User: The target is a putative pterin-4-alpha-carbinolamine dehydratase from Gammaproteobacteria.

Target sequence: MSLSERQCRPCEGGTERLPVERARKLLRQLEDWRMDADGLEIKRTFRIEGFSRVLDFINRLAWLSHRQGHHPDFRVFPGGCVVRYSTHAIGGLSENDFICAARLDRLARD

Starting antibody Fv, numbered sequentially along each chain: VH: QVQLVQSGAEVKKPGASVKVSCKASGYNILDDAMVWVRQAPGQGLEWMGDLLPKFNLTFYSENFKGRVTMTRDTSTSTVYMELSSLRSEDTAVYYCARDVPRKFALSHWGQGTLVTVSS VL: DIQMTQSPSSLSASVGDRVTITCQASQDVDRDLSWYQQKPGKAPKLLIYYANRLEDGVPSRFSGSGSGQDYTLTISSLQPEDFATYYCLQTVEASMTFGQGTKLEIK

Reply: All structures and outcomes here come from computational prediction, with nothing measured in an assay.

User: What does VH F104M do?

Reply: It is predicted to weaken binding greatly. In CDR-H3, F104 lies against target Q7, R67 and Q68. The mutant has no reliable pose, so the contacts cannot explain the loss. The starting design remains the template.

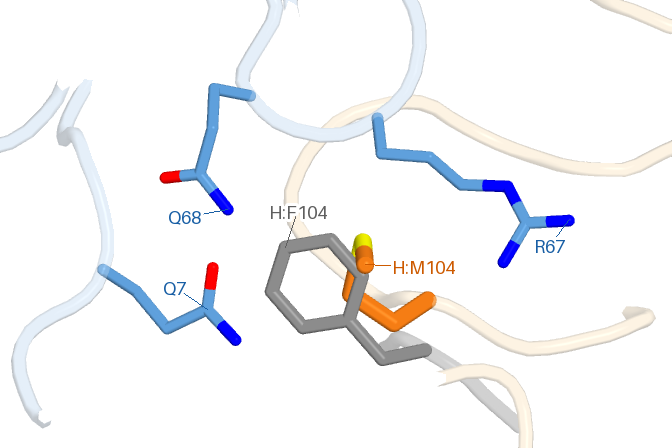
VH F104M with target Q7, R67 and Q68; close-ups show old side chains gray, new ones orange and target residues blue. These views use one predicted model apiece and draw its polar contacts as dashes; the description keeps to bonds found in a majority of the models.

User: And VL T91Q?

Reply: Predicted binding is sharply reduced. T91, in CDR-L3, hydrogen-bonds to target R67 through backbone and side chain. No trustworthy pose emerges with glutamine, which may be too long to preserve that arrangement.

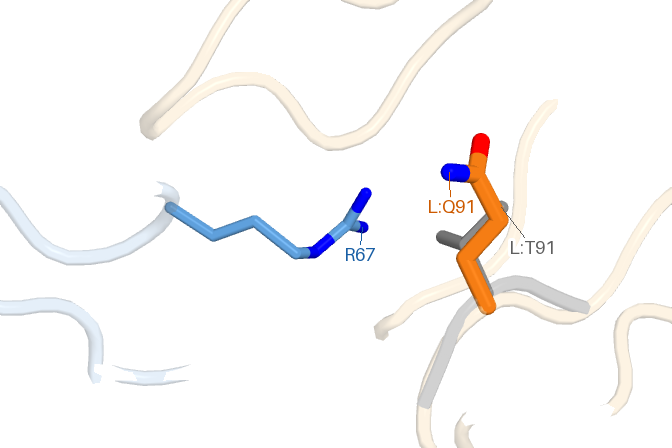
VL T91Q, laid onto the earlier pose, with target R67.

User: What about VL A94G?

Reply: This is expected to hurt badly. A94 in CDR-L3 rests on target W63, and the mutant cannot be placed with confidence. Glycine removes the methyl group and may also loosen the loop.

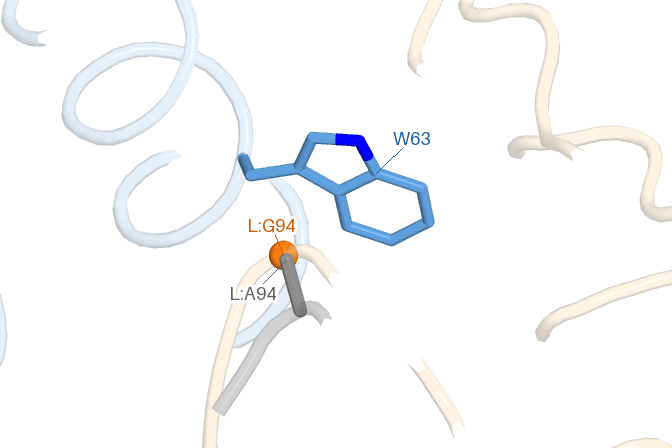
VL A94G with target W63.

User: How does VH P101R fare?

Reply: It is predicted to strengthen binding and becomes the template. The CDR-H3 proline touches target H66, whereas arginine lies against target R67. VH F55 now meets target H66, and VL R31 reaches target E5. Arginines can stack despite their charge, and losing proline may let the loop settle better.

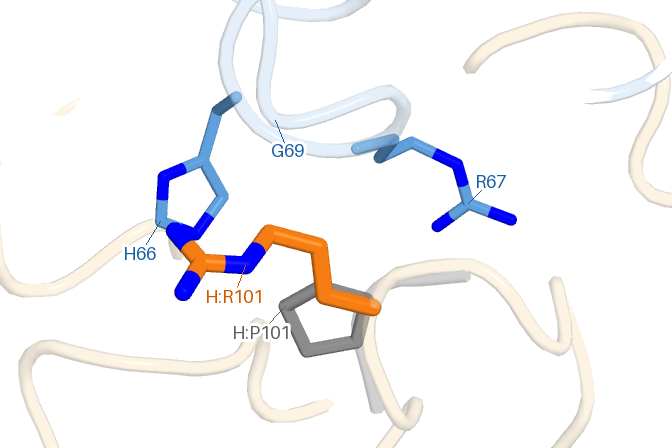
VH P101R with target H66, R67 and G69.

User: What happens with VL D30G+Y50W?

Reply: Predicted binding is reduced. In CDR-L1, D30 packs against target S4 and E5 and forms a salt bridge with target R106, while glycine only grazes E5. In CDR-L2, tryptophan keeps tyrosine's contact with target Q7 but loses its hydrogen bond to the target E5 backbone. The VL E93 salt bridge to target R106 also disappears. Either replacement could be responsible.

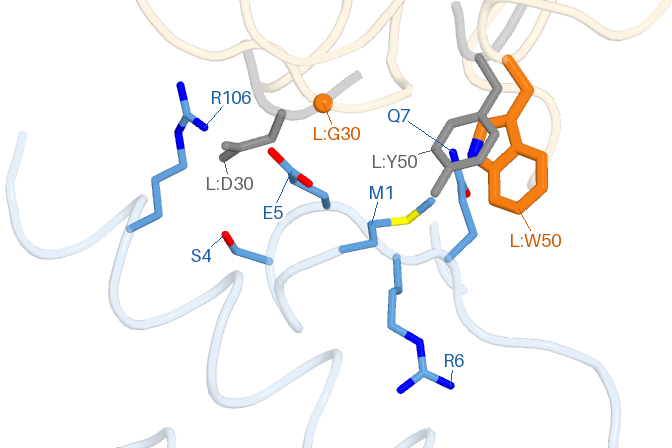
VL D30G+Y50W with target M1, S4, E5, R6, Q7 and R106.

User: And VH D50T+VL D28T?

Reply: The pair is expected to help, and both enter the template. VL T28 in CDR-L1 keeps the backbone hydrogen bond to target R106 and adds one from its side chain. Framework VL G68 gains a backbone hydrogen bond to target E5. VH D50 in CDR-H2 only brushes target W63, and threonine has no lasting contact. The visible gains are in VL, but neither replacement is isolated.

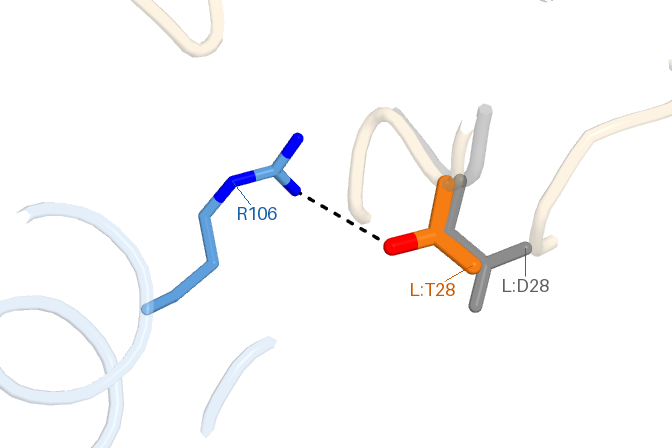
VL D28T with target R106.

User: What does VL R31N do?

Reply: It is predicted to weaken binding. R31 in CDR-L1 lies along target M1 and E5, which asparagine hardly reaches. Backbone hydrogen bonds from VL T28 to target R106 and VL G68 to target E5 vanish, despite new contacts around target W63. Arginine's length and charge probably suit the acidic E5.

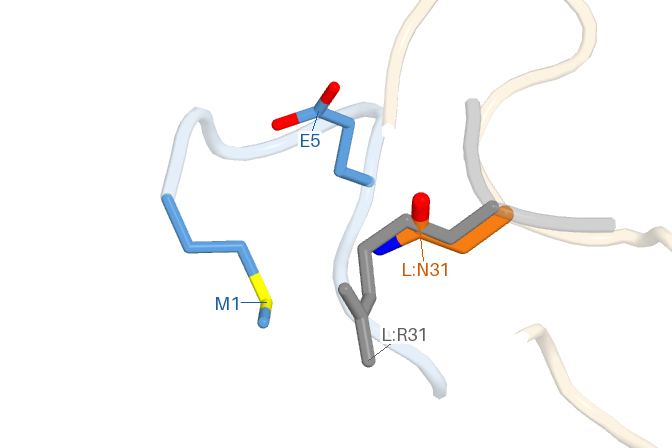
VL R31N with target M1 and E5.

User: What about VH D99R+R102S?

Reply: Predicted binding falls steeply, with no dependable pose. In this template's CDR-H3, D99 lightly touches target R67 and R102 rests on target P10. Adding positive charge beside R67 could be costly, as could shortening VH R102, but the effects cannot be separated.

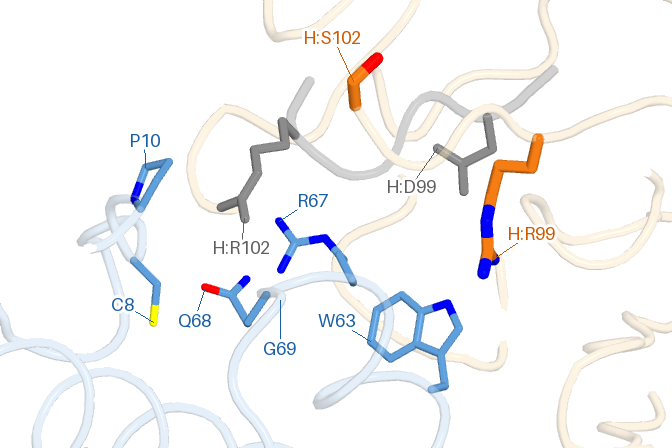
VH D99R+R102S with target C8, P10, W63, R67, Q68 and G69.

User: And VL E93N?

Reply: Predicted binding is essentially unchanged, so the template stays. E93 in CDR-L3 sits near the like-charged target D110. Asparagine removes that repulsion but only skims target W63, R67, R106, L107 and D110, perhaps offering little in return.

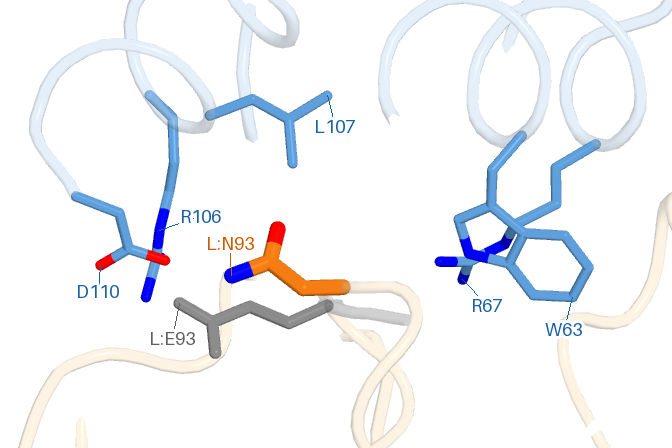
VL E93N with target W63, R67, R106, L107 and D110.

User: How does VH L52Q+VL R53Q fare?

Reply: It is expected to hurt severely, and the pose becomes uncertain. VH L52 in CDR-H2 packs against target W63 and H66, while VL R53 in CDR-L2 scarcely meets target Q7. Putting a polar amide against those rings is the likelier cause, though this is not tested alone.

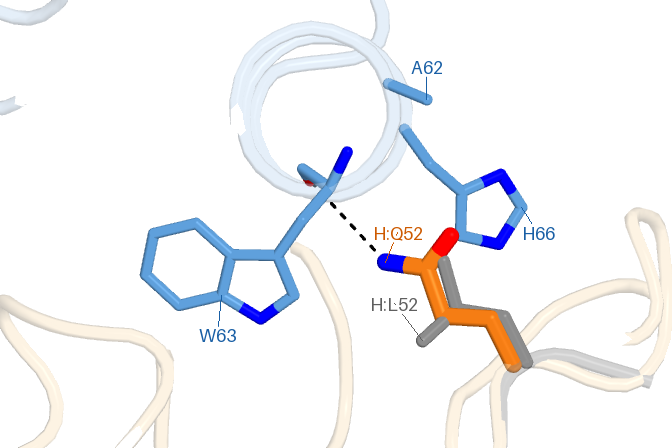
VH L52Q with target A62, W63 and H66.

User: What happens with VL R53G+A94V?

Reply: Predicted binding stays about level, and neither is kept. Glycine gives up the faint contact with target Q7, while valine rests on target W63 as alanine does. VL D32 gains a hydrogen bond to target Q7 and VL G68 loses its bond to target E5. VL R53 appears dispensable, and VL 94 seems to accept a slightly larger hydrophobic group.

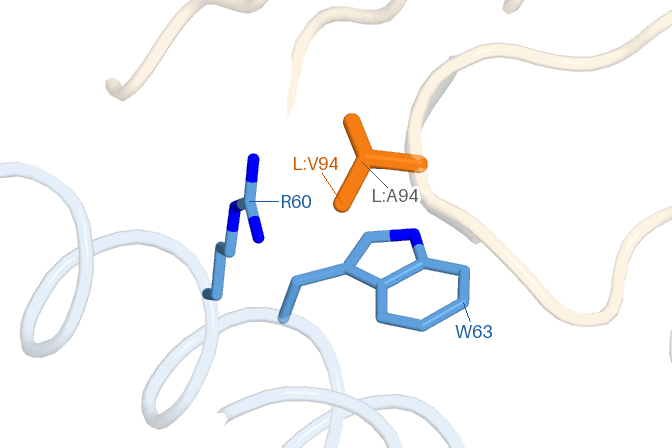
VL A94V with target R60 and W63.

User: And VH D32N?

Reply: No real change in binding is predicted, so the template stands. Either residue at this CDR-H1 position only grazes target H66. VH T50 and VL M96 gain contact with target W63 while VL T28 loses its hydrogen bonding to target R106, possibly an even trade.

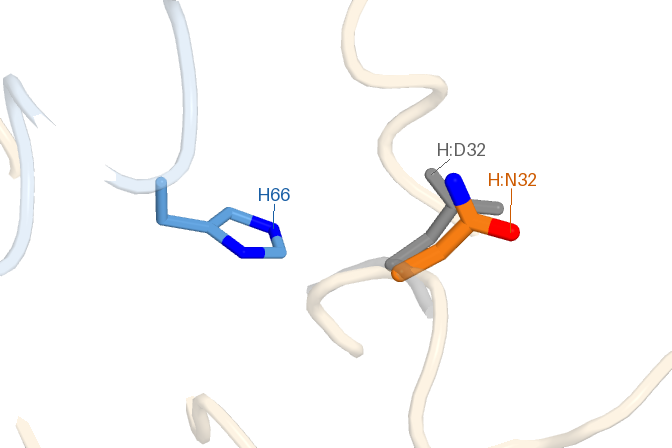
VH D32N with target H66.

User: What does VH F55D do?

Reply: It is predicted to weaken binding. F55 in CDR-H2 brushes target H66 in this template, and aspartate makes no persistent contact. So small a contact hardly explains the loss, although a charge may sit poorly near the hydrophobic VH L52.

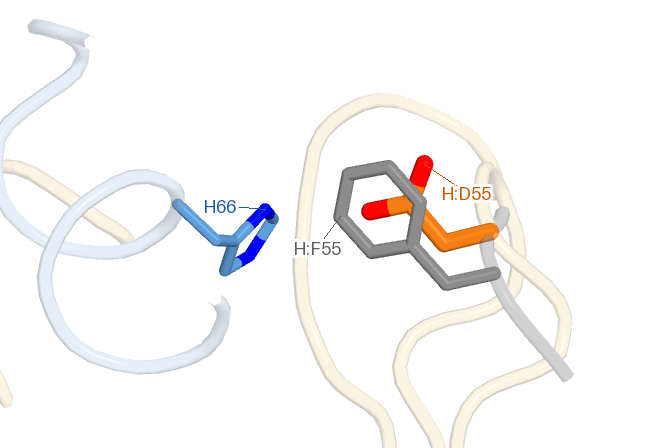
VH F55D with target H66.

User: What about VL D30N?

Reply: Predicted binding is improved, making this the template. Asparagine keeps the packing against target S4 and E5 and removes the negative charge beside E5. That relief apparently outweighs losing the salt bridge to target R106 and the VL T28 side-chain hydrogen bond to it. Unlike glycine, asparagine retains aspartate's shape.

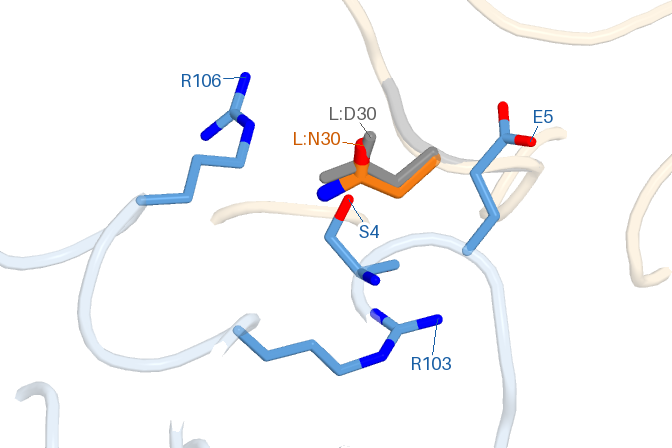
VL D30N with target S4, E5, R103 and R106.

User: And VL Y50F+T91S?

Reply: Predicted binding is about the same, and neither is adopted. Phenylalanine loses the hydrogen bond to the target E5 backbone but lies against target R6 and Q7. Serine preserves threonine's hydrogen bonding to target R67, suggesting that a small hydroxyl residue is enough. New backbone bonds, from VH R102 to target Q7 and VL N30 to target R103, may offset the loss.

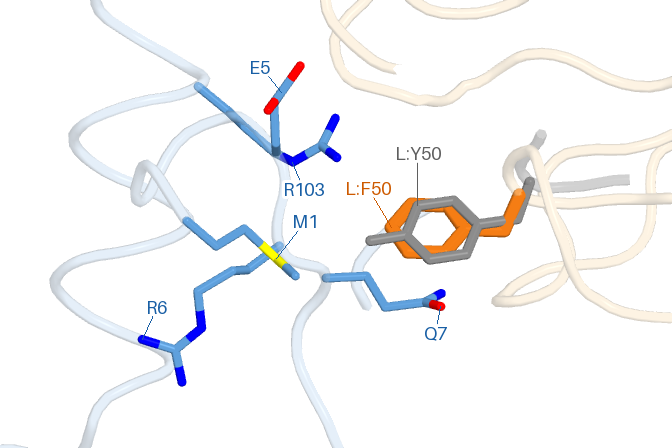
VL Y50F with target M1, E5, R6, Q7 and R103.

User: What does VH F104M do on the present template?

Reply: Here it is predicted to strengthen binding, and it is carried forward. Methionine keeps contact with target Q7 and R67, lets go of Q68 and adds a backbone hydrogen bond to R67. VH R101 now bonds to the target H66 backbone and the VH R102 backbone to target Q7, while VH D31 loses its bond to H66. The same replacement fares very badly in the starting design, so its value evidently depends on the intervening changes, perhaps nearby VH P101R.

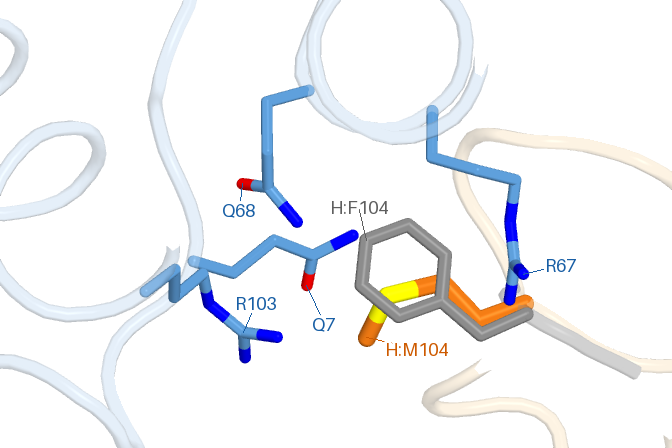
VH F104M with target Q7, R67, Q68 and R103.

User: And VL T91R?

Reply: Predicted binding is greatly reduced. Arginine abandons the hydrogen bonds to target R67 and lies against target W63 instead. Bonds from VH R101 to target H66, VH M104 to target R67 and VL G68 to target E5 also go. As with glutamine, the side chain is probably too long, and it brings like charge toward R67.

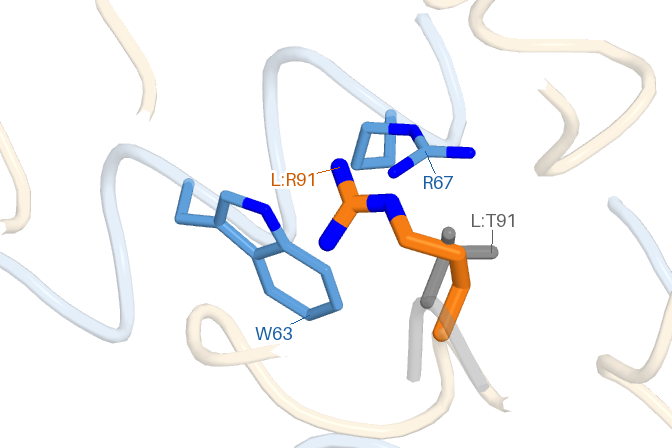
VL T91R with target W63 and R67.

User: Which design comes out best, and what does this target want?

Reply: The best carries VH D50T+P101R+F104M and VL D28T+D30N. It has a confidently modelled interface and is predicted to bind far better than the start.

Final sequences: VH: QVQLVQSGAEVKKPGASVKVSCKASGYNILDDAMVWVRQAPGQGLEWMGTLLPKFNLTFYSENFKGRVTMTRDTSTSTVYMELSSLRSEDTAVYYCARDVRRKMALSHWGQGTLVTVSS VL: DIQMTQSPSSLSASVGDRVTITCQASQTVNRDLSWYQQKPGKAPKLLIYYANRLEDGVPSRFSGSGSGQDYTLTISSLQPEDFATYYCLQTVEASMTFGQGTKLEIK

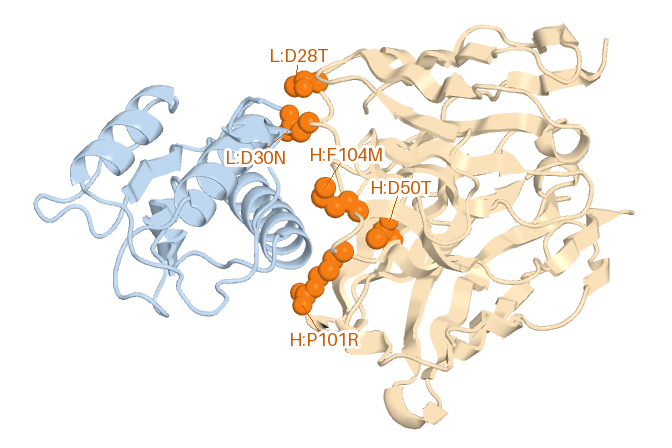
The final complex, with the target pale blue, the binder pale orange and side chains that differ from the start as orange spheres.

The predictions favor surrounding target R67 with a small hydroxyl residue at VL 91, an acid at VH 99, arginine at VH 101 and, in this setting, methionine at VH 104. The target's N59, W63 and H66 patch suits hydrophobic side chains: VH L52, L57 and F59, with alanine or valine at VL 94.

Around target M1 to Q7, they favor neutral asparagine at VL 30, arginine at VL 31 and tyrosine or phenylalanine at VL 50. Target R103 pairs with VL D32, while target R106 meets VL Q27, T28, V92 and E93, though the last is replaceable.

They disfavor long side chains at VL 91, glycine at VL 94, asparagine at VL 31 and aspartate at VL 30 or VH 55. Evidence from paired replacements also cautions against a polar residue at VH 52 and against changing VH D99 and R102 together.